# An antibody Fv against a head-tail adaptor protein

Our target was a head-tail adaptor protein, or possibly one domain of it. The site lay mostly on its strands, with nearby helices and loops, and mixed acidic and basic side chains with a tryptophan.

The target sequence: MDAGKLDTRVEVRRLTKTADTYGGYTSTTATASTIWAYKRETSGDISQENGKRRRELDIELIVRQKTADTILNTDLLKIENVSGEYRINGKFESDYKYFTTIKATKID

The starting Fv: VH: EVQLVESGGGLVQPGGSLRLSCAASGYTASFAGTNWVRQAPGKGLEWVGWISKSFGSTTYAADFKRRFTFSLDTSKSTAYLQMNSLRAEDTAVYYCAKEAAKKKSGRPALDVWGQGTLVTVSS VL: DIQMTQSPSSLSASVGDRVTITCSASQDIYDSLNWYQQKPGKAPKVLIYFADTLASGVPSRFSGSGSGTDFTLTISSLQPEDFATYYCQQHDGQLYTFGQGTKVEIK

Modelled complex:
């Protein structure tokens, strides 16, 4: 993997709960950060007739380790020029030193 | 070929407001939003912020967050910078700029710039 | 905010000289640094992406190097069209920042 080619811009969106005056919470989703990643399509064994749709549903984002440390597993990800949001399935050590692989799935 | 043209600059009194436009032409199907950069006379470049079509969000440099507002009219491929409560220190040439296309093996950089529009804040 | 400091603020050089401009970041920005050239009355033009990659159409006399916090733009043999102001710009953080610029003047 060419780590110097982190050319995919990703917005990290975070749910924030703020207590209201009635003992409940008001929830908002806002931009926590904008990061750079290398986007890789997963090659899982999924019997689908549309390979492009498959590749957009499950993705891997390779990011710097320090970047990954700032991202919560409950954050949502928006990829520039890709419709929809992604949920994070997990963060895994990359085969590349000082990088982290984030596995994510598009939200229905 | 994408071209950017700024407009709306001029002379304004302190405390006044001004709206700048950044019109894109050419291959506007890839219009992804706009960065704003300003340059005071004889001074360096200062990033003001950006608006993203894809994310539907804005990011402002801290000094501008409360007084400047970005917006887009995607049907006209035009970005706007609304400036309020203008001060003498806001006197500058204001540029809009576009980052490199995502499909190429390029890297994030402001590779398309307009000619700039001058804003003068003076009594 | 990530602060970018360029050195020198200005320099005078002759055609054919080797010119070196430095840029220092207040924190590790890896290789997330671009270099721009600006001539009087004109908008900036990108020269270098990601510290060391020349933009399309940029002459090979321009080169960039560095990573982490310290970066260098080098012009191996200055030409008349190279008299301009040069800026570095980081894109590692959420907020982008430019260096203050280095003016290259004819001696």
């Amino acid at each position: 993997m060419d780590a110097g080619k982190l050319d995919t811009r990703v917005e990290v969106r975070r749910l924030t709960k703020t207590a209201d005056t009635y003992g409940g919470y008001t929830s908002t989703t806002a931009t926590a950060s904008t990061i750079w990643a290398y986007k890789r399509e997963t090659s899982g064994d999924i019997s689908q007739e549309n390979g492009k749709r498959r590749r957009e549903l499950d993705i891997e984002l390779i990011v710097r380790q320090k970047t990954a440390d700032t991202i919560l597993n409950t954050d949502l990800l928006k990829i520039e020029n890709v419709s929809g949001e992604y949920r994070i399935n997990g963060k895994f050590e990359s085969d590349y030193k000082y990088f982290t692989t984030i596995k994510a799935t598009k939200i229905d | 070929e994408v071209q950017l043209v700024e407009s709306g600059g001029g002379l304004v009194q302190p405390g006044g407001s001004l709206r700048l436009s950044c019109a894109a032409s050419g291959y506007t199907a890839s219009f992804a939003g706009t960065n704003w950069v300003r340059q005071a006379p004889g001074k360096g470049l200062e990033w003001v912020g950006w608006i993203s079509k894809s994310f539907g969000s804005t990011t402002y440099a801290a000094d501008f967050k409360r007084r400047f507002t970005f917006s887009l009219d995607t049907s006209k491929s035009t970005a706007y910078l609304q400036m309020n409560s203008l001060r003498a220190e806001d006197t500058a040439v204001y540029y809009c700029a576009k980052e490199a296309a995502k499909k190429k093996s390029g890297r994030p950089a402001l590779d398309v710039w307009g000619q700039g529009t001058l804003v003068t804040v003076s009594s | 905010d990530i602060q970018m400091t360029q050195s020198p603020s200005s320099l005078s050089a002759s055609v054919g000289d080797r010119v070196t401009i430095t840029c220092s970041a207040s924190q590790d920005i890896y290789d997330s640094l671009n270099w721009y050239q600006q001539k009087p009355g004109k908008a900036p033009k990108v020269l270098i992406y990601f510290a060391d990659t020349l933009a399309s159409g940029v002459p090979s006399r321009f080169s960039g190097s560095g990573s982490g916090t310290d970066f260098t733009l080098t012009i191996s043999s200055l030409q008349p069209e190279d008299f301009a102001t040069y800026y570095c710009q980081q894109h590692d953080g959420q907020l982008y920042t430019f260096g203050q610029g280095t003016k290259v003047e004819i001696k």

Numbering runs sequentially along each chain, with binder residues marked VH or VL. All structures and outcomes were calculated, and none was measured. Each variant was compared with its parent, the best design up to that point.

## CDR-H2, CDR-L1 and their partners

We began with VH S54D. The serine rested against target Glu80 and hydrogen-bonded to the backbone of Asn81. The variant was a poorer predicted binder and was dropped. It had no reliable placement on the target, but a carboxylate beside Glu80 would probably be repelled.

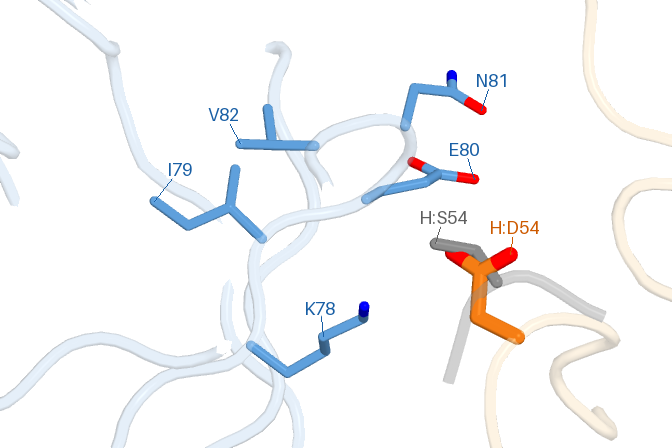
VH S54D near target Glu80 and Asn81, with the old side chain gray, the new one orange and target residues blue. The close-ups each come from a single predicted structure, whose polar contacts are dashed; the text counts only contacts that most of the models share.

Over in CDR-L1, VL Y30V replaced a tyrosine that lay against target Arg64. Predicted binding was much weaker. The new contacts could not be trusted, though a short valine presumably could not give the arginine the broad face of an aromatic ring.

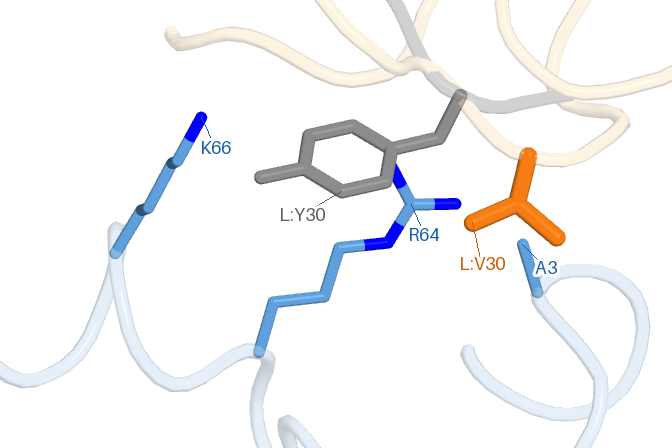
VL Y30V with target Ala3, Arg64 and Lys66.

Next came VH F55I + S57W. The phenylalanine covered target Arg9 to Glu11 and Lys78 to Glu80, its backbone hydrogen-bonding to Lys78, while the serine hydrogen-bonded to Glu11. The calculation strongly disfavored the pair and settled on no clear arrangement. Losing the ring, crowding Glu11 with tryptophan, or both could have been responsible.

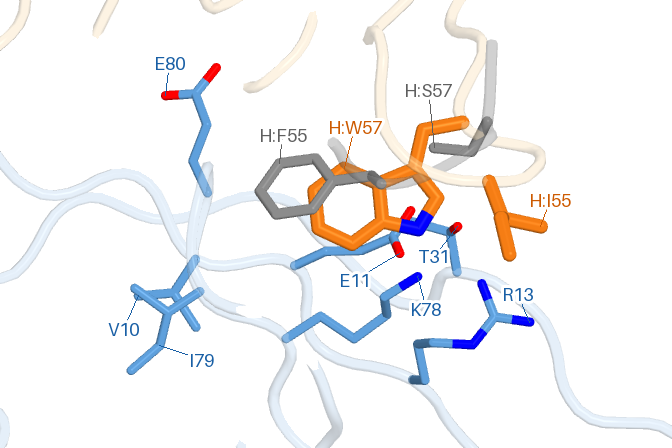
VH F55I + S57W laid onto the parent's pose, near target Val10, Glu11, Lys78 and Glu80.

VH W50P exchanged the tryptophan lying against target Arg9 for proline. This was predicted to weaken binding greatly, and no dependable complex emerged. Proline offers arginine no aromatic surface, and it may also have distorted the strand leading into CDR-H2.

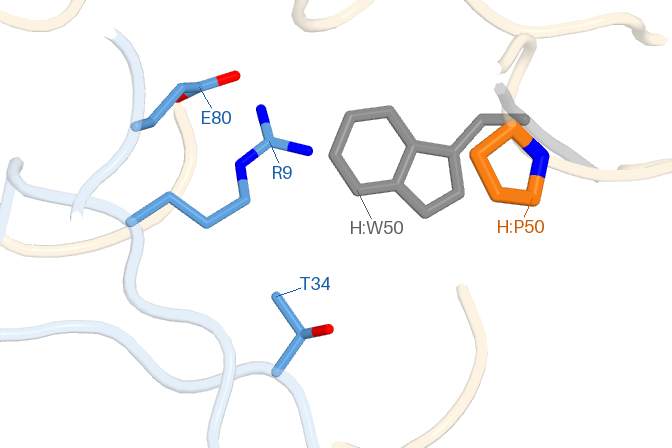
VH W50P overlaid on the parent's pose, with target Arg9, Thr34 and Glu80.

VH F55R + P108A changed the phenylalanine spanning the target's strands, along with a CDR-H3 proline that met target Trp36. The result was expected to be a far weaker binder. Its geometry was uncertain. An arginine near target Arg9 and Lys78 might have been repelled, but the alanine's share could not be separated.

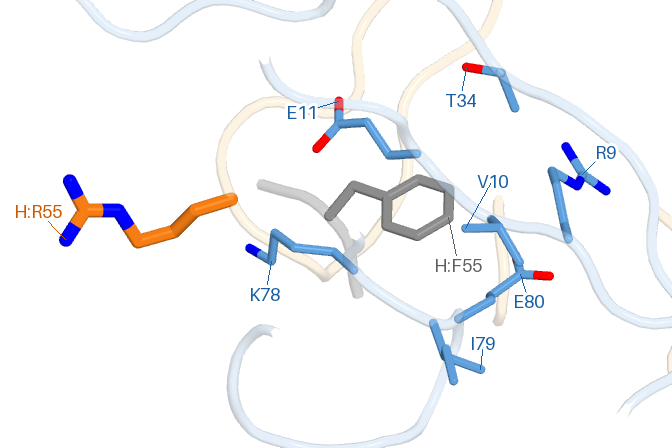
VH F55R superimposed on the parent's pose, among target Arg9, Glu11, Lys78 and Glu80.

What about VH F55Y + VL Y96Q? This added a hydroxyl to the same phenylalanine and replaced a tyrosine that grazed target Arg9 and Trp36. Predicted binding was weaker, again without a trustworthy structure. Perhaps the hydroxyl fitted badly, or perhaps the VL ring mattered more than its light contact suggested. The starting design remained the parent.

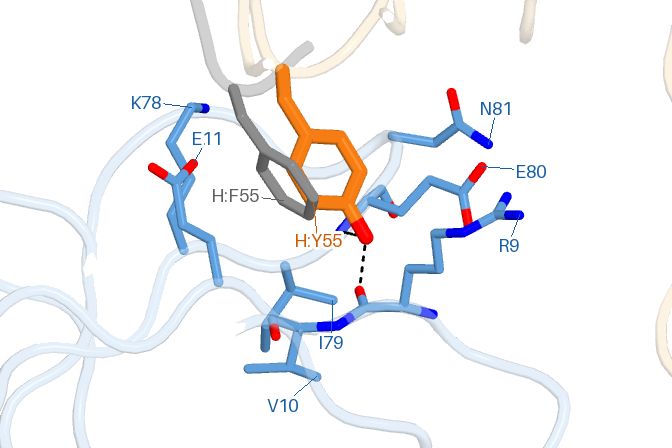
VH F55Y beside target Arg9 to Glu11 and Lys78 to Asn81.

## CDR-L3, CDR-H3 and neighboring loops

VL G93E placed a glutamate at a CDR-L3 position with no lasting target contact. The calculation favored it, and it became the parent. The glutamate made no steady contact either. Elsewhere, VH Arg107 gained a hydrogen bond to the backbone of target Leu6 and settled against Trp36, although it also approached the like-charged Arg64. The benefit may therefore have been indirect, through a shift in how the loops sat.

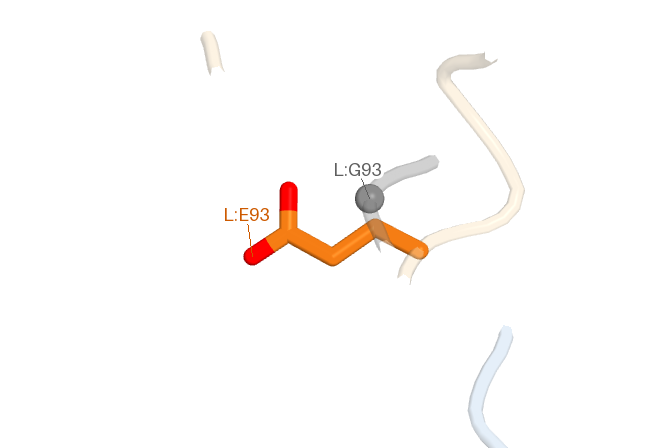
VL G93E, with no target residue near enough to draw.

VL D31N + D92N neutralized two aspartates, the first brushing target Ala3 and Gly4, the second forming a salt bridge with Arg64. This was a poorer predicted binder than its parent. VL Asn31 hydrogen-bonded to the Gly4 backbone, VL Asn92 kept only a hydrogen bond to Arg64, and VH Arg107 lost its bond to Leu6. Negative charge seemed to suit this basic patch, though neither mutation was tested alone.

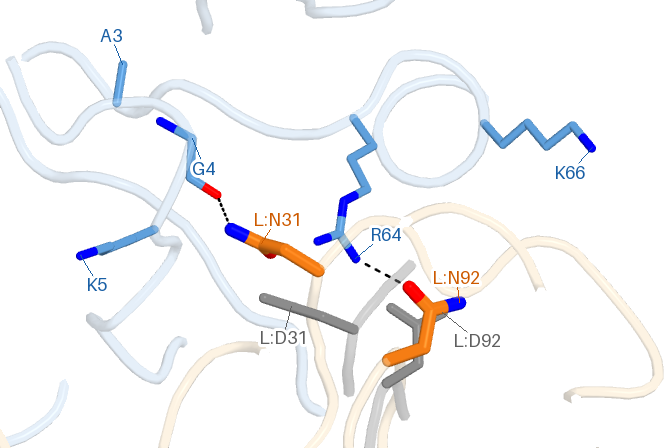
VL D31N + D92N with target Gly4, Lys5, Arg64 and Lys66.

In VH S57D + P108L, the serine had hydrogen-bonded to target Glu11, and the proline by now only skimmed Arg9 and Trp36. The pair was predicted to weaken binding sharply. With no credible placement to inspect, we could only suspect repulsion between aspartate and Glu11, or too much bulk from leucine.

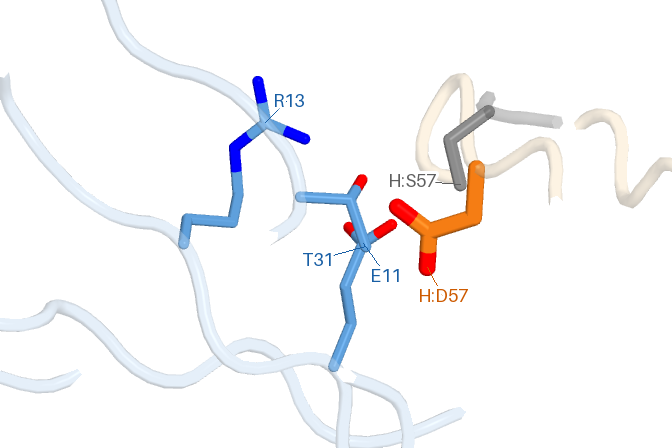
VH S57D laid onto the parent's pose, near target Glu11, Arg13 and Thr31.

Then came VH T59N + R107K. The threonine lightly touched target Thr34. The arginine hydrogen-bonded to the backbones of target Ala3 and Leu6 and lay against Trp36, close to Arg64. The variant was disfavored by the calculation. Neither new residue held a steady contact. VL Asp31 gained a salt bridge to target Lys5 and VL Ser32 a hydrogen bond to Arg64, while VH Glu99 drew near the like-charged target Glu80. Lysine kept the charge, so a plausible cost was the loss of arginine's flat, hydrogen-bonding guanidinium group, although the other mutation may have contributed.

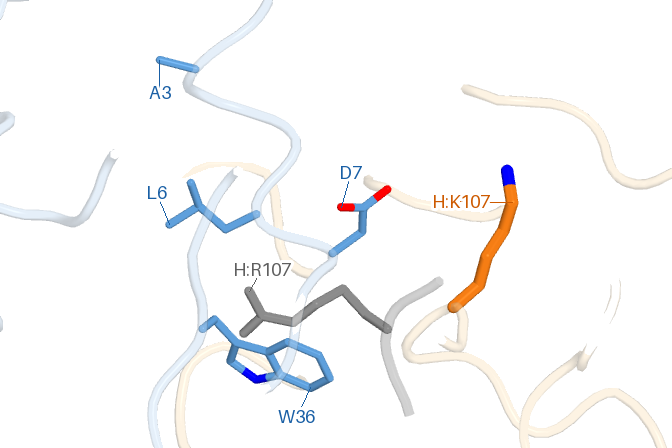
VH R107K with target Ala3, Leu6, Asp7 and Trp36.

VH P108G + VL Q94L altered the proline skimming target Arg9 and Trp36, and a glutamine that hydrogen-bonded to Arg9 and leaned on Thr34. Predicted binding was stronger, and both mutations joined VL G93E in the parent. The glycine just reached Trp36, the leucine kept the Thr34 contact without the hydrogen bond, and VH Arg107 no longer sat close to target Arg64. A more flexible loop may have eased that repulsion, or leucine may have suited the threonine's methyl group. The credit belonged to the pair.

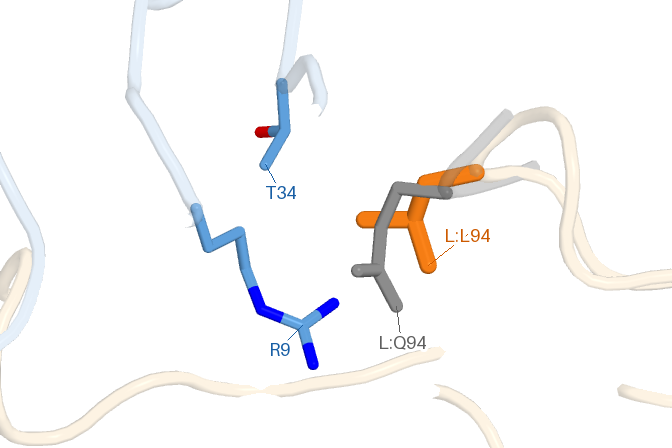
VL Q94L beside target Arg9 and Thr34.

## Around target Glu80 and Trp36

On this new parent, VH S54D came up again, with the serine still against target Glu80 and bonded to the Asn81 backbone. The mutation was predicted to weaken binding. This time the contacts could be read: aspartate touched Asn81, lacked the hydrogen bond and put its charge next to Glu80. That supported repulsion as an explanation in both backgrounds.

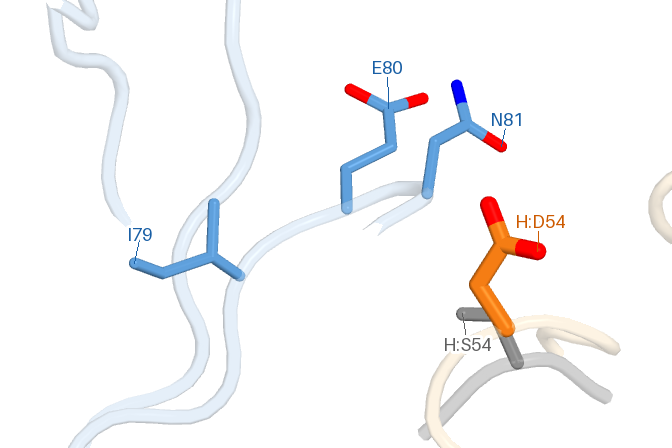
VH S54D with target Ile79, Glu80 and Asn81.

VL H91Y enlarged a residue whose backbone hydrogen-bonded to target Trp36. It gave a much poorer predicted binder. The bond survived, and VL Leu94 even gained contacts with target Arg9, Ile35 and Trp36, while VL Phe50 lost touch with Ala3. The larger ring may have shifted the fit, but the contacts did not explain so large a drop.

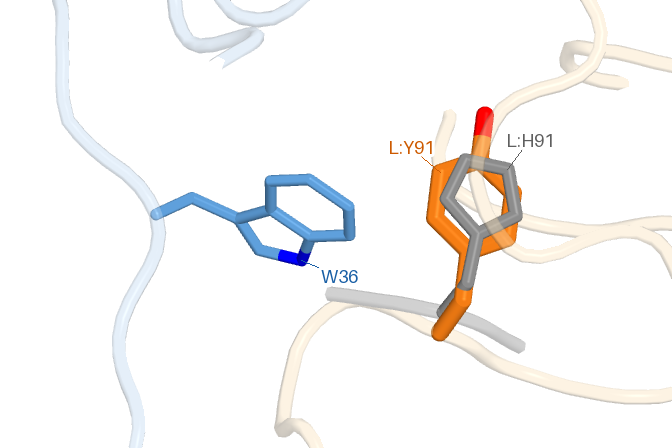
VL H91Y next to target Trp36.

## The rim: CDR-H3 and CDR-L1

VH K102I replaced a lysine that, in this parent, only brushed target Asp7 and Thr8. Predicted binding was essentially unchanged, so the lysine stayed. Isoleucine nestled against Asp7 and Trp36, and perhaps that packing merely made up for the charge removed.

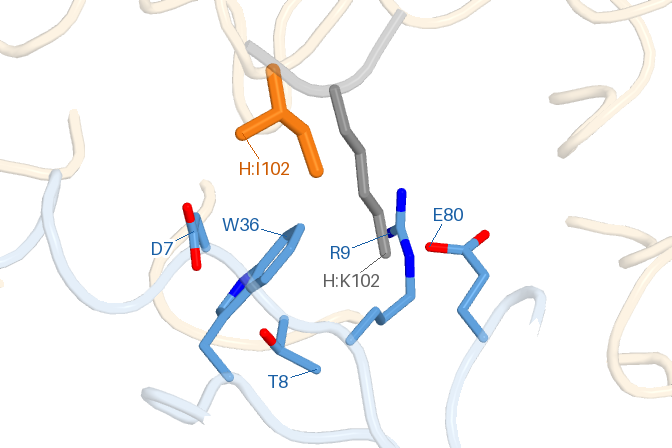
VH K102I among target Asp7, Thr8, Arg9 and Trp36.

VH S105P changed a CDR-H3 serine with no persistent target contact. This variant was expected to be a much weaker binder. Proline found no steady partner either, although VH Lys104 now met target Gly4. The contacts left the result unexplained, but proline restricts the backbone and might have bent the loop unfavorably.

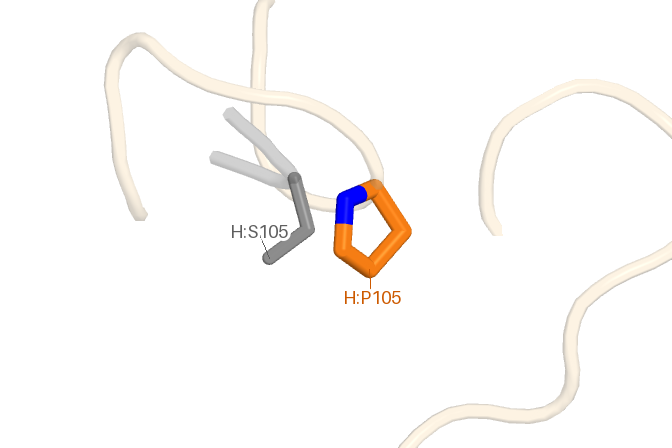
VH S105P, with no target residue within drawing range.

VL D28W put tryptophan in place of an aspartate in glancing contact with target Lys66. The calculation disfavored it, and the parent was kept. The tryptophan made no stable contact. VL Leu94 picked up target Ile35 and Trp36, but VL Asp92 lost its salt bridge to Lys66, and VH Arg107 again approached Arg64. Poorer charge pairing probably outweighed the added packing.

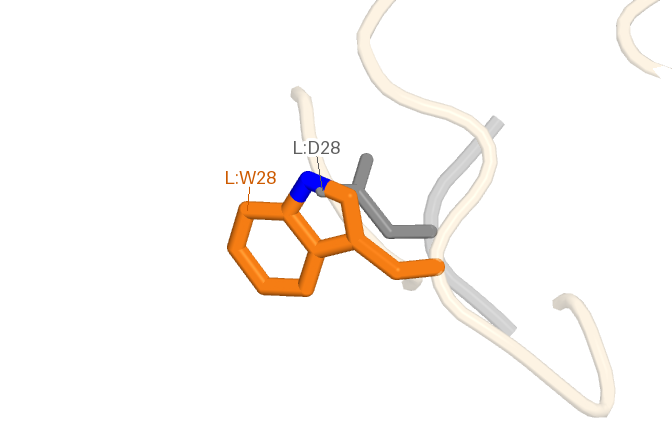
VL D28W, with no target residue close enough to show.

## The whole interface

The best design overall carried VH P108G + VL G93E + VL Q94L. It was a far better predicted binder than the start, although its modelled interface earned only moderate confidence.

Its sequence: VH: EVQLVESGGGLVQPGGSLRLSCAASGYTASFAGTNWVRQAPGKGLEWVGWISKSFGSTTYAADFKRRFTFSLDTSKSTAYLQMNSLRAEDTAVYYCAKEAAKKKSGRGALDVWGQGTLVTVSS VL: DIQMTQSPSSLSASVGDRVTITCSASQDIYDSLNWYQQKPGKAPKVLIYFADTLASGVPSRFSGSGSGTDFTLTISSLQPEDFATYYCQQHDELLYTFGQGTKVEIK

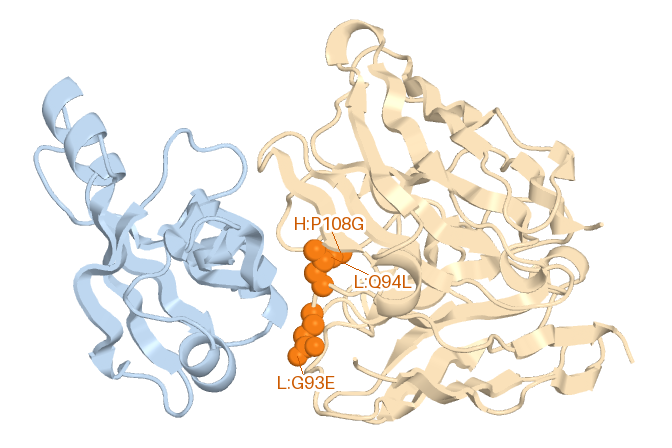
The final complex, with the target pale blue, the binder pale orange and side chains that differ from the start as orange spheres.

So what did this target want? The predictions favored aromatic faces against its arginines and strands: VH Trp50 on target Arg9, VH Phe55 across Arg9 to Glu11 and Lys78 to Glu80, and VL Tyr30 on Arg64. Target Arg9 also took a salt bridge from VH Glu99 and a hydrogen bond from VL Tyr96. Near target Glu80 and Glu11, the favored designs kept small, neutral hydrogen-bonding residues, VH Ser54 and Ser57. They also kept an acid at VL 92 for target Arg64 or Lys66, histidine at VL 91 beside Trp36, and arginine at VH 107 reaching Trp36 and the Ala3 and Leu6 backbones.

Around that core, the calculations preferred glutamate at VL 93, and glycine at VH 108 together with leucine at VL 94. They argued against an acid facing target Glu80, proline at VH 50 or 105, valine at VL 30, tyrosine at VL 91, and stripping VL acids from beside the basic patch. Extra contacts alone were no guarantee of stronger predicted binding.